The binder, an antibody Fv, covered a surface of the archaeal large ribosomal subunit protein eL30 made up of a short strand, the helices around it and a glycine- and proline-containing loop.

Target: MDVNKAIATTVRTGKVLFGTNNAIRNAKMGKAKLIVVAANCPREIREDIEYYCKLSGVPIAIYKGTSIDLGAVCGKPFMVSALTIREPGDSDILKLTEAANV

Starting design: VH: EVQLQQSGAEIVRSGASVKLSCAASGFTFVMDFLHWVKQRPEQGLEWIGWINDESGEIAYAPKFQGKATMTADTSSNTAYLQLSRLTSEDTAVYFCNGDDDDEYNEQEDYWGQGTTLTVSS VL: DVLMTQTPLSLPVSLGDQASISCRSSQSLLNKYGMIFLEWYLQKPGQSPKLLIYKASERASGVPDRFSGSGSGTDFTLKISRVEAEDLGVYYCFQSLDRPFTFGGGTKLEIK

Predicted structure:
Amino acid sequence: MDVNKAIATTVRTGKVLFGTNNAIRNAKMGKAKLIVVAANCPREIREDIEYYCKLSGVPIAIYKGTSIDLGAVCGKPFMVSALTIREPGDSDILKLTEAANV
Amino acid sequence: EVQLQQSGAEIVRSGASVKLSCAASGFTFVMDFLHWVKQRPEQGLEWIGWINDESGEIAYAPKFQGKATMTADTSSNTAYLQLSRLTSEDTAVYFCNGDDDDEYNEQEDYWGQGTTLTVSS
Amino acid sequence: DVLMTQTPLSLPVSLGDQASISCRSSQSLLNKYGMIFLEWYLQKPGQSPKLLIYKASERASGVPDRFSGSGSGTDFTLKISRVEAEDLGVYYCFQSLDRPFTFGGGTKLEIK
Repeated sequence: MDVNKAIATTVRTGKVLFGTNNAIRNAKMGKAKLIVVAANCPREIREDIEYYCKLSGVPIAIYKGTSIDLGAVCGKPFMVSALTIREPGDSDILKLTEAANV
Repeated sequence: EVQLQQSGAEIVRSGASVKLSCAASGFTFVMDFLHWVKQRPEQGLEWIGWINDESGEIAYAPKFQGKATMTADTSSNTAYLQLSRLTSEDTAVYFCNGDDDDEYNEQEDYWGQGTTLTVSS
Repeated sequence: DVLMTQTPLSLPVSLGDQASISCRSSQSLLNKYGMIFLEWYLQKPGQSPKLLIYKASERASGVPDRFSGSGSGTDFTLKISRVEAEDLGVYYCFQSLDRPFTFGGGTKLEIK
């Protein structure tokens, strides 16, 4: 899939939250369907997100671009180190969660 | 309810410095993204810069480089704008602007009420 | 710096009229992913600015559907289908593609 198009469609038609603080909070509560983390997210923060996602059963995916690239795909003028997906809308973004089962 | 409460009006002598504040309340606001904006009556709105305390990113418009210093204190949920070597050109209303981190991707922004700075000779 | 040119500077209207405000940027505001970094703000008298439109055409939360934005590239338009008294104030376009981010000069919407 074209991950950038899927993310852009998710932001346009779904329900998302931006930032690592939202990612950690939603990972703790188990209220996300997928959390996407930029490749350059600081290691300590990424590991916290991964830890809470593992505990809550929330899938996590690493975006191959930087936080600047992820922000740009989301149509934001700021860096986005983590993207919390509550609803995918019209996108196929949740197919990223299925790779772990193959 | 999200609110950005800015510090009160200031009258300050030319050549001095001033530190303006913008405090967030009523939510778990993080300083992921906060703008400062200057408004002079006949000159409209000017972007001063932004600060993201989580990532450490700080960017200034070139016009404000060396004039403005932005900082944030995450423990008090307060951002600061320091203006140095004040001149009459610095007389303006200063706004802070940020996003609500508890809302989905619906675009809703929050603005402080503005702080009027008057630079006296 | 990206220059943002708004026209007209002043737009006198009667209540119920359609209003149209133009904004032109000195470079394209479309990024390589197809996102447009053009916003419209309204500042009512004595108030802070408020976001009306983002991504050139998307209404912000709580903005009535009589407001619509259009355009791409360098030419953008804000339309108000039927002006109400609460719509009076100064309208600004704003670009956030390239730093420093810049506002247009403003358009004052006022009663004839």

Binder residues are marked HC (heavy chain) or LC (light chain) and numbered sequentially along each chain; unmarked residues belong to the target. All structures and binding effects here were computed, and only experiments could confirm them.

At the start, HC CDR3 lay along the target's K15–F18 strand, the other HC loops met T20, N21, F78 and M79, and the LC covered N4, A8, A72, V73 and G75–P77. Each variant was made from, and compared with, the best design so far, called the parent.

HC D101N + LC Y33Q + LC S96V was a far poorer predicted binder. In the parent, the HC D101 backbone hydrogen-bonded to N22, LC Y33 lay against N4, A72 and V73, and LC S96 touched P77. The variant could not be placed reliably, and no single change could be blamed.

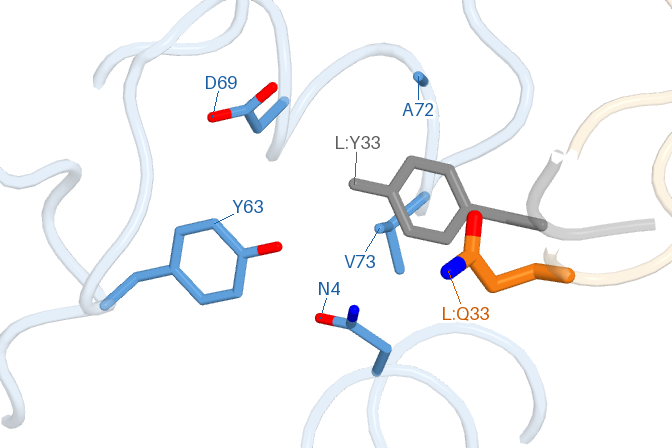
LC Y33Q near target N4, A72 and V73, with the old side chain gray, the new one orange and target residues blue. Here and below, any dashes link polar atoms that lie close in one sampled model; the text counts only contacts that most of the models share.

HC F33W + HC Y104N + LC S96M ranked about level with the parent. HC W33 still met F78, and LC M96 still met P77. HC N104 only grazed K15, whereas the tyrosine had covered K15, L17 and R86 and hydrogen-bonded to R86. Bonds to N21, N22 and R25 also went, perhaps offset by new contacts from HC D101 to F18 and K76 and from HC E103 to L17. The parent was kept.

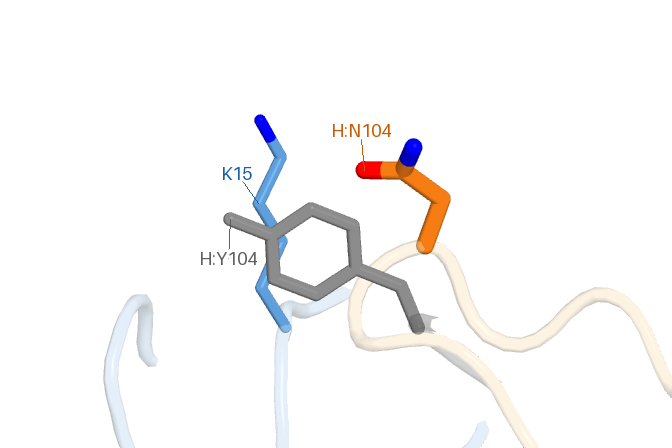
HC Y104N near target K15, with the old binder overlaid on the new pose.

A large predicted loss followed HC F33L + HC E57D + HC Y104E. The original side chains had rested on F78, M79 and the K15/L17/R86 patch, respectively. Removing two aromatic rings at once may have cost too much packing, but no dependable pose emerged to show it.

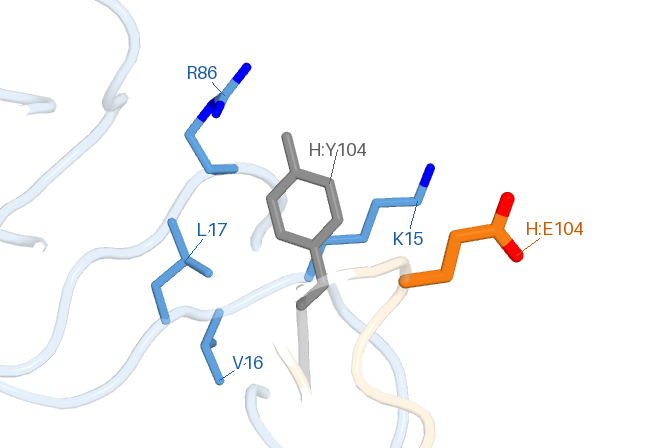
HC Y104E near target K15, L17 and R86, with the variant overlaid on the earlier design's pose.

HC E103T came out behind in the prediction. This CDR3 glutamate had only brushed V16 and L17, and threonine brushed just L17. The hydrogen bond from HC Q107 to K76 also disappeared, suggesting an indirect effect on the loop.

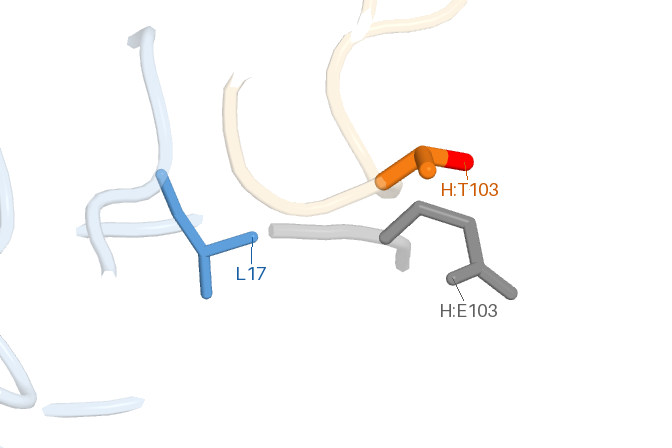
HC E103T beside target L17.

HC N105T ranked far lower. The asparagine had packed against V16 and F18 and hydrogen-bonded to the backbone of V11 and V16. Shorter, branched threonine probably could not reproduce that fit, and the model found no convincing binding position.

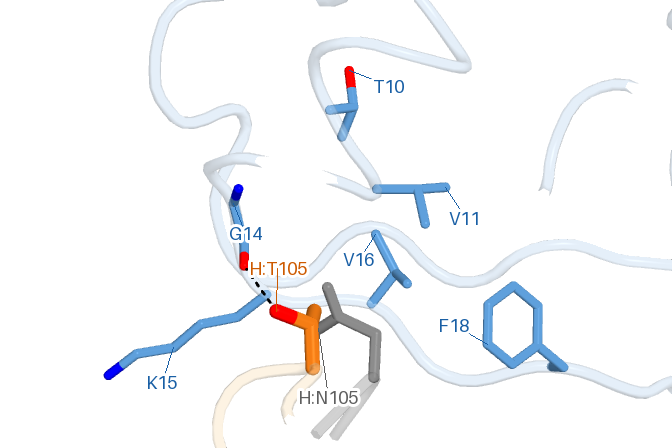
HC N105T near target V11, V16 and F18.

LC M35F was a much better predicted binder. Methionine at this CDR1 position had reached A8 and G75; phenylalanine kept both and added V11, R12 and C74, while the LC Y33 backbone gained a hydrogen bond to R12. The broad ring probably filled the largely nonpolar space between the two helices more completely. This variant became the parent.

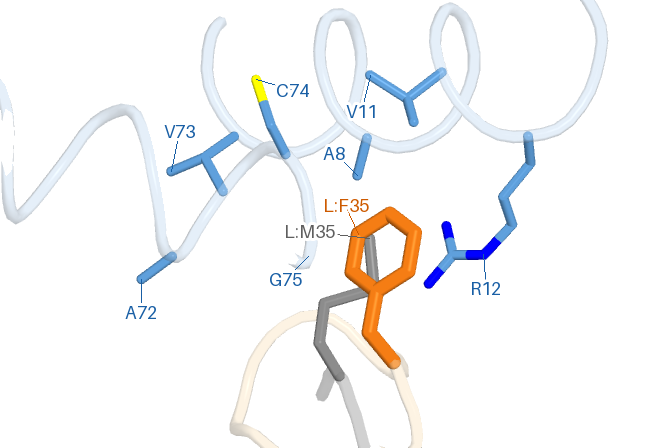
LC M35F among target A8, V11, R12, C74 and G75.

With LC F37Q, the design ranked worse. The CDR1 phenylalanine had spanned G75, K76 and P77, but glutamine touched only G75, and LC F101 lost P77 as well. New HC contacts with M79 and P42 apparently did not make up for losing a flat ring against this loop.

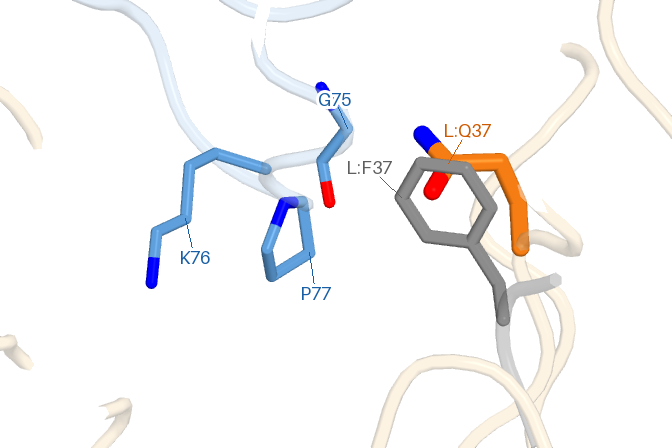
LC F37Q beside target G75, K76 and P77.

HC D102G + LC F35E + LC F101V came out far behind in the prediction. HC G102 gave up the salt bridge to R25 and barely reached L17, LC E35 retained only G75, and LC V101 left P77. HC W50 lost F78 and LC Y33 lost its bond to R12, although HC D101 gained F18. Reduced nonpolar packing was a likely cause, but the changes were not separated.

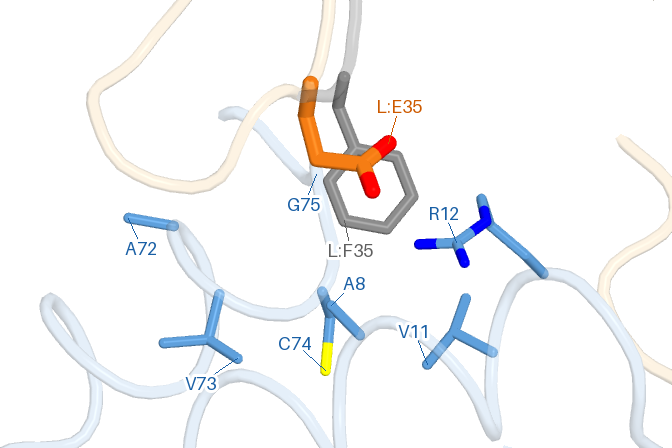
LC F35E near target A8, V11, R12, C74 and G75.

LC F35D alone brought a large predicted loss. It left no trustworthy pose. A short, charged side chain presumably could not replace the ring's packing around A8, V11 and C74, even with positively charged R12 nearby.

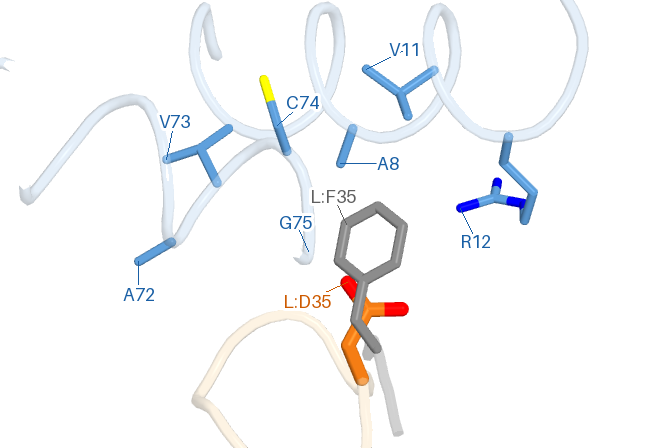
LC F35D near target A8, V11, R12, C74 and G75.

LC F37W ranked far worse. Phenylalanine had fitted against G75–P77, whereas the tryptophan variant could not be positioned with confidence. Taken with the glutamine result, this suggested a site that suited an aromatic ring but had little room for a larger one.

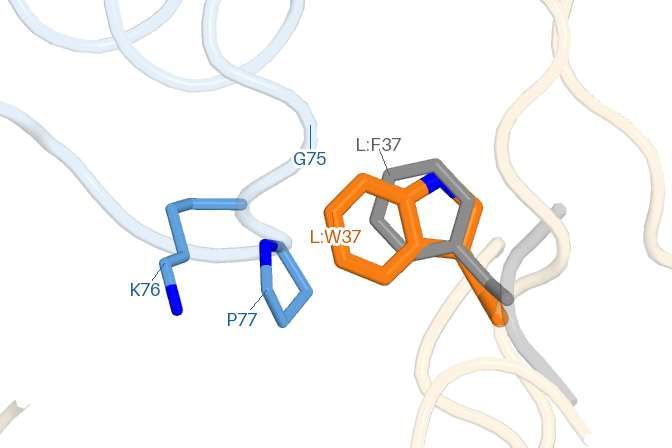
LC F37W beside target G75, K76 and P77.

HC S55N + HC E57D + HC D102N came out ahead in the prediction. In CDR2, HC N55 lightly touched S67, M79 and S81 where serine had made no lasting contact, and HC D57 stayed on M79. In CDR3, HC N102 packed against L17 in place of the aspartate's salt bridge to R25. A neutral amide may have suited that leucine better, but no variant isolated the source of the gain. All three changes passed into the new parent.

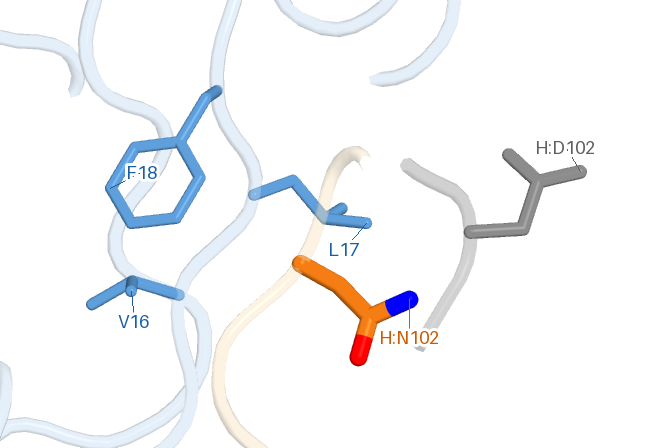
HC D102N near target V16, L17 and F18, with the old binder overlaid on the new pose.

HC F29I + HC D53P + HC E103T was a much poorer predicted binder. HC positions 29 and 53 had no stable target contact before or after. In this parent, HC E103 packed against V11, V16, F18 and K76, paired backbones with V16 and formed a salt bridge to K76. Threonine kept V11 and V16 and bonded to the G14 and V16 backbone, but lost F18 and K76. HC E54 also left G19, and HC D101 lost its bonds to F18 and N22, possibly because the loops were reshaped.

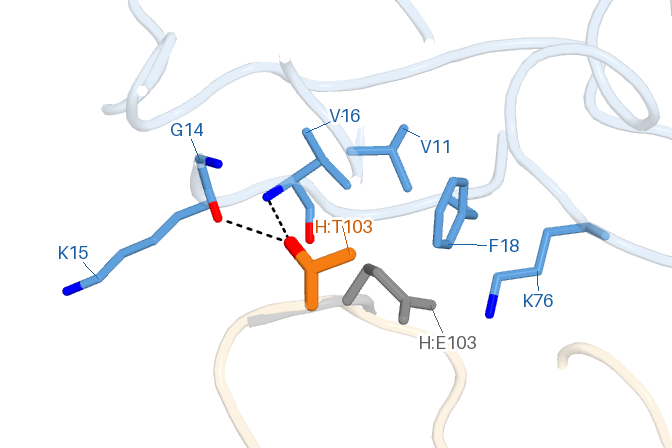
HC E103T near target V11, G14, V16, F18 and K76.

HC Y104E ranked lower. Tyrosine had lain across K15, V16 and L17, while glutamate merely skimmed K15. Contacts from HC E54 to G19, HC D101 to the F18 backbone and HC E103 to V11 went too. A charge complementary to the lysine seemed a poor substitute for the ring's surface.

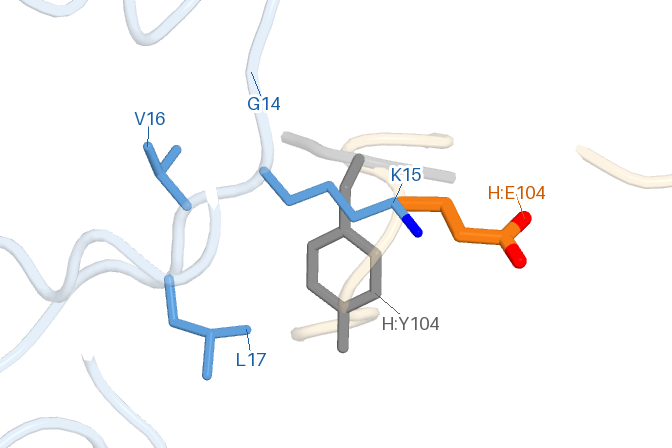
HC Y104E beside target K15, V16 and L17.

HC Y104I also produced a predicted loss. Isoleucine hardly touched V16 and no longer reached K15 or L17. Hydrophobicity alone was apparently not enough without the reach and flat shape of tyrosine.

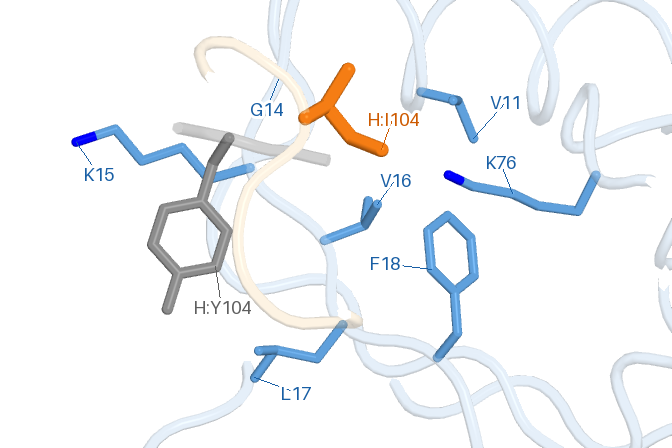
HC Y104I beside target K15, V16 and L17.

HC E103T, made alone on this parent, was a poorer predicted binder. Threonine held no consistent contact, giving up the glutamate's packing, its backbone bond to V16 and its salt bridge to K76. Both length and charge probably mattered here.

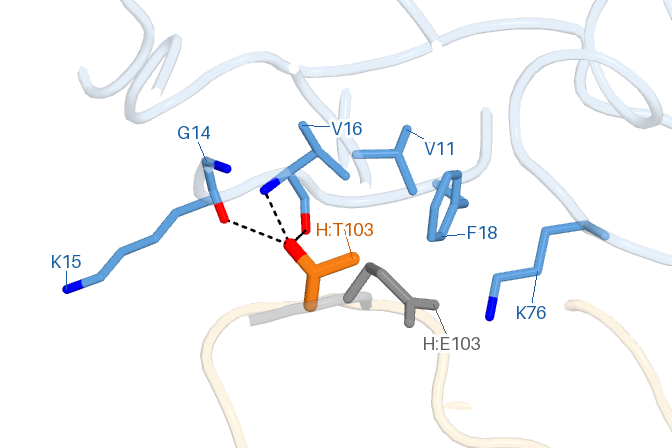
HC E103T near target V11, V16, F18 and K76.

HC N105T ranked worse on this parent. Neither asparagine nor threonine engaged the target steadily, so direct contacts did not explain the result. HC E54 lost G19 and LC F35 lost V11, hinting at an indirect effect through loop shape.

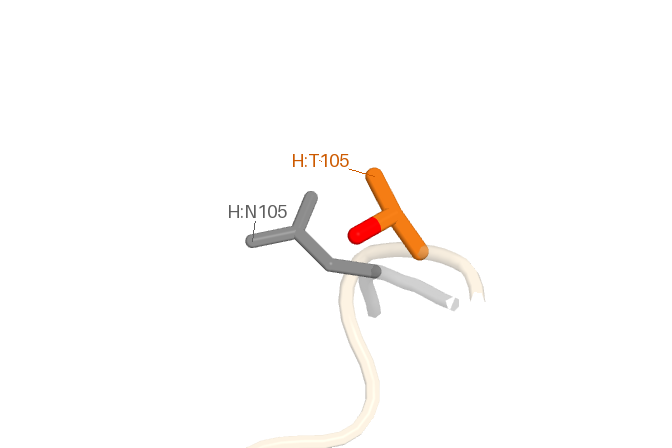
HC N105T, with no target residue close enough to be drawn.

The best design overall carried LC M35F + HC S55N + HC E57D + HC D102N. It was a far better predicted binder than the start, with a confidently modelled interface.

Final design: VH: EVQLQQSGAEIVRSGASVKLSCAASGFTFVMDFLHWVKQRPEQGLEWIGWINDENGDIAYAPKFQGKATMTADTSSNTAYLQLSRLTSEDTAVYFCNGDDDNEYNEQEDYWGQGTTLTVSS VL: DVLMTQTPLSLPVSLGDQASISCRSSQSLLNKYGFIFLEWYLQKPGQSPKLLIYKASERASGVPDRFSGSGSGTDFTLKISRVEAEDLGVYYCFQSLDRPFTFGGGTKLEIK

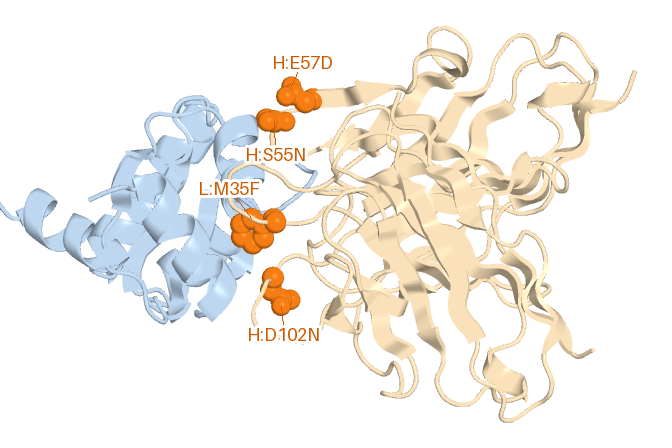
The final complex, with the target pale blue, the binder pale orange and side chains that differ from the start as orange spheres.

Against this target, the predictions favored aromatic packing supported by hydrogen bonds to the exposed strand backbone. The clearest preference was for phenylalanine at LC 35, against A8, V11, R12, C74 and G75. They also favored phenylalanine at LC 37 on G75–P77, tyrosine at HC 104 across K15–L17, and long, acidic glutamate at HC 103 reaching V16 and K76. Asparagine outranked threonine at HC 105 even without direct contact, while HC N55, D57 and N102 were supported only as a set. HC F33 and W50 on F78, LC Y33 on A72 and V73, LC F101 on P77 and HC D101 along the F18 backbone completed the modelled interface, though none was tested alone. The predictions argued against acidic residues at LC 35, glutamine or bulky tryptophan at LC 37, glutamate or isoleucine at HC 104, and threonine at HC 103 or 105.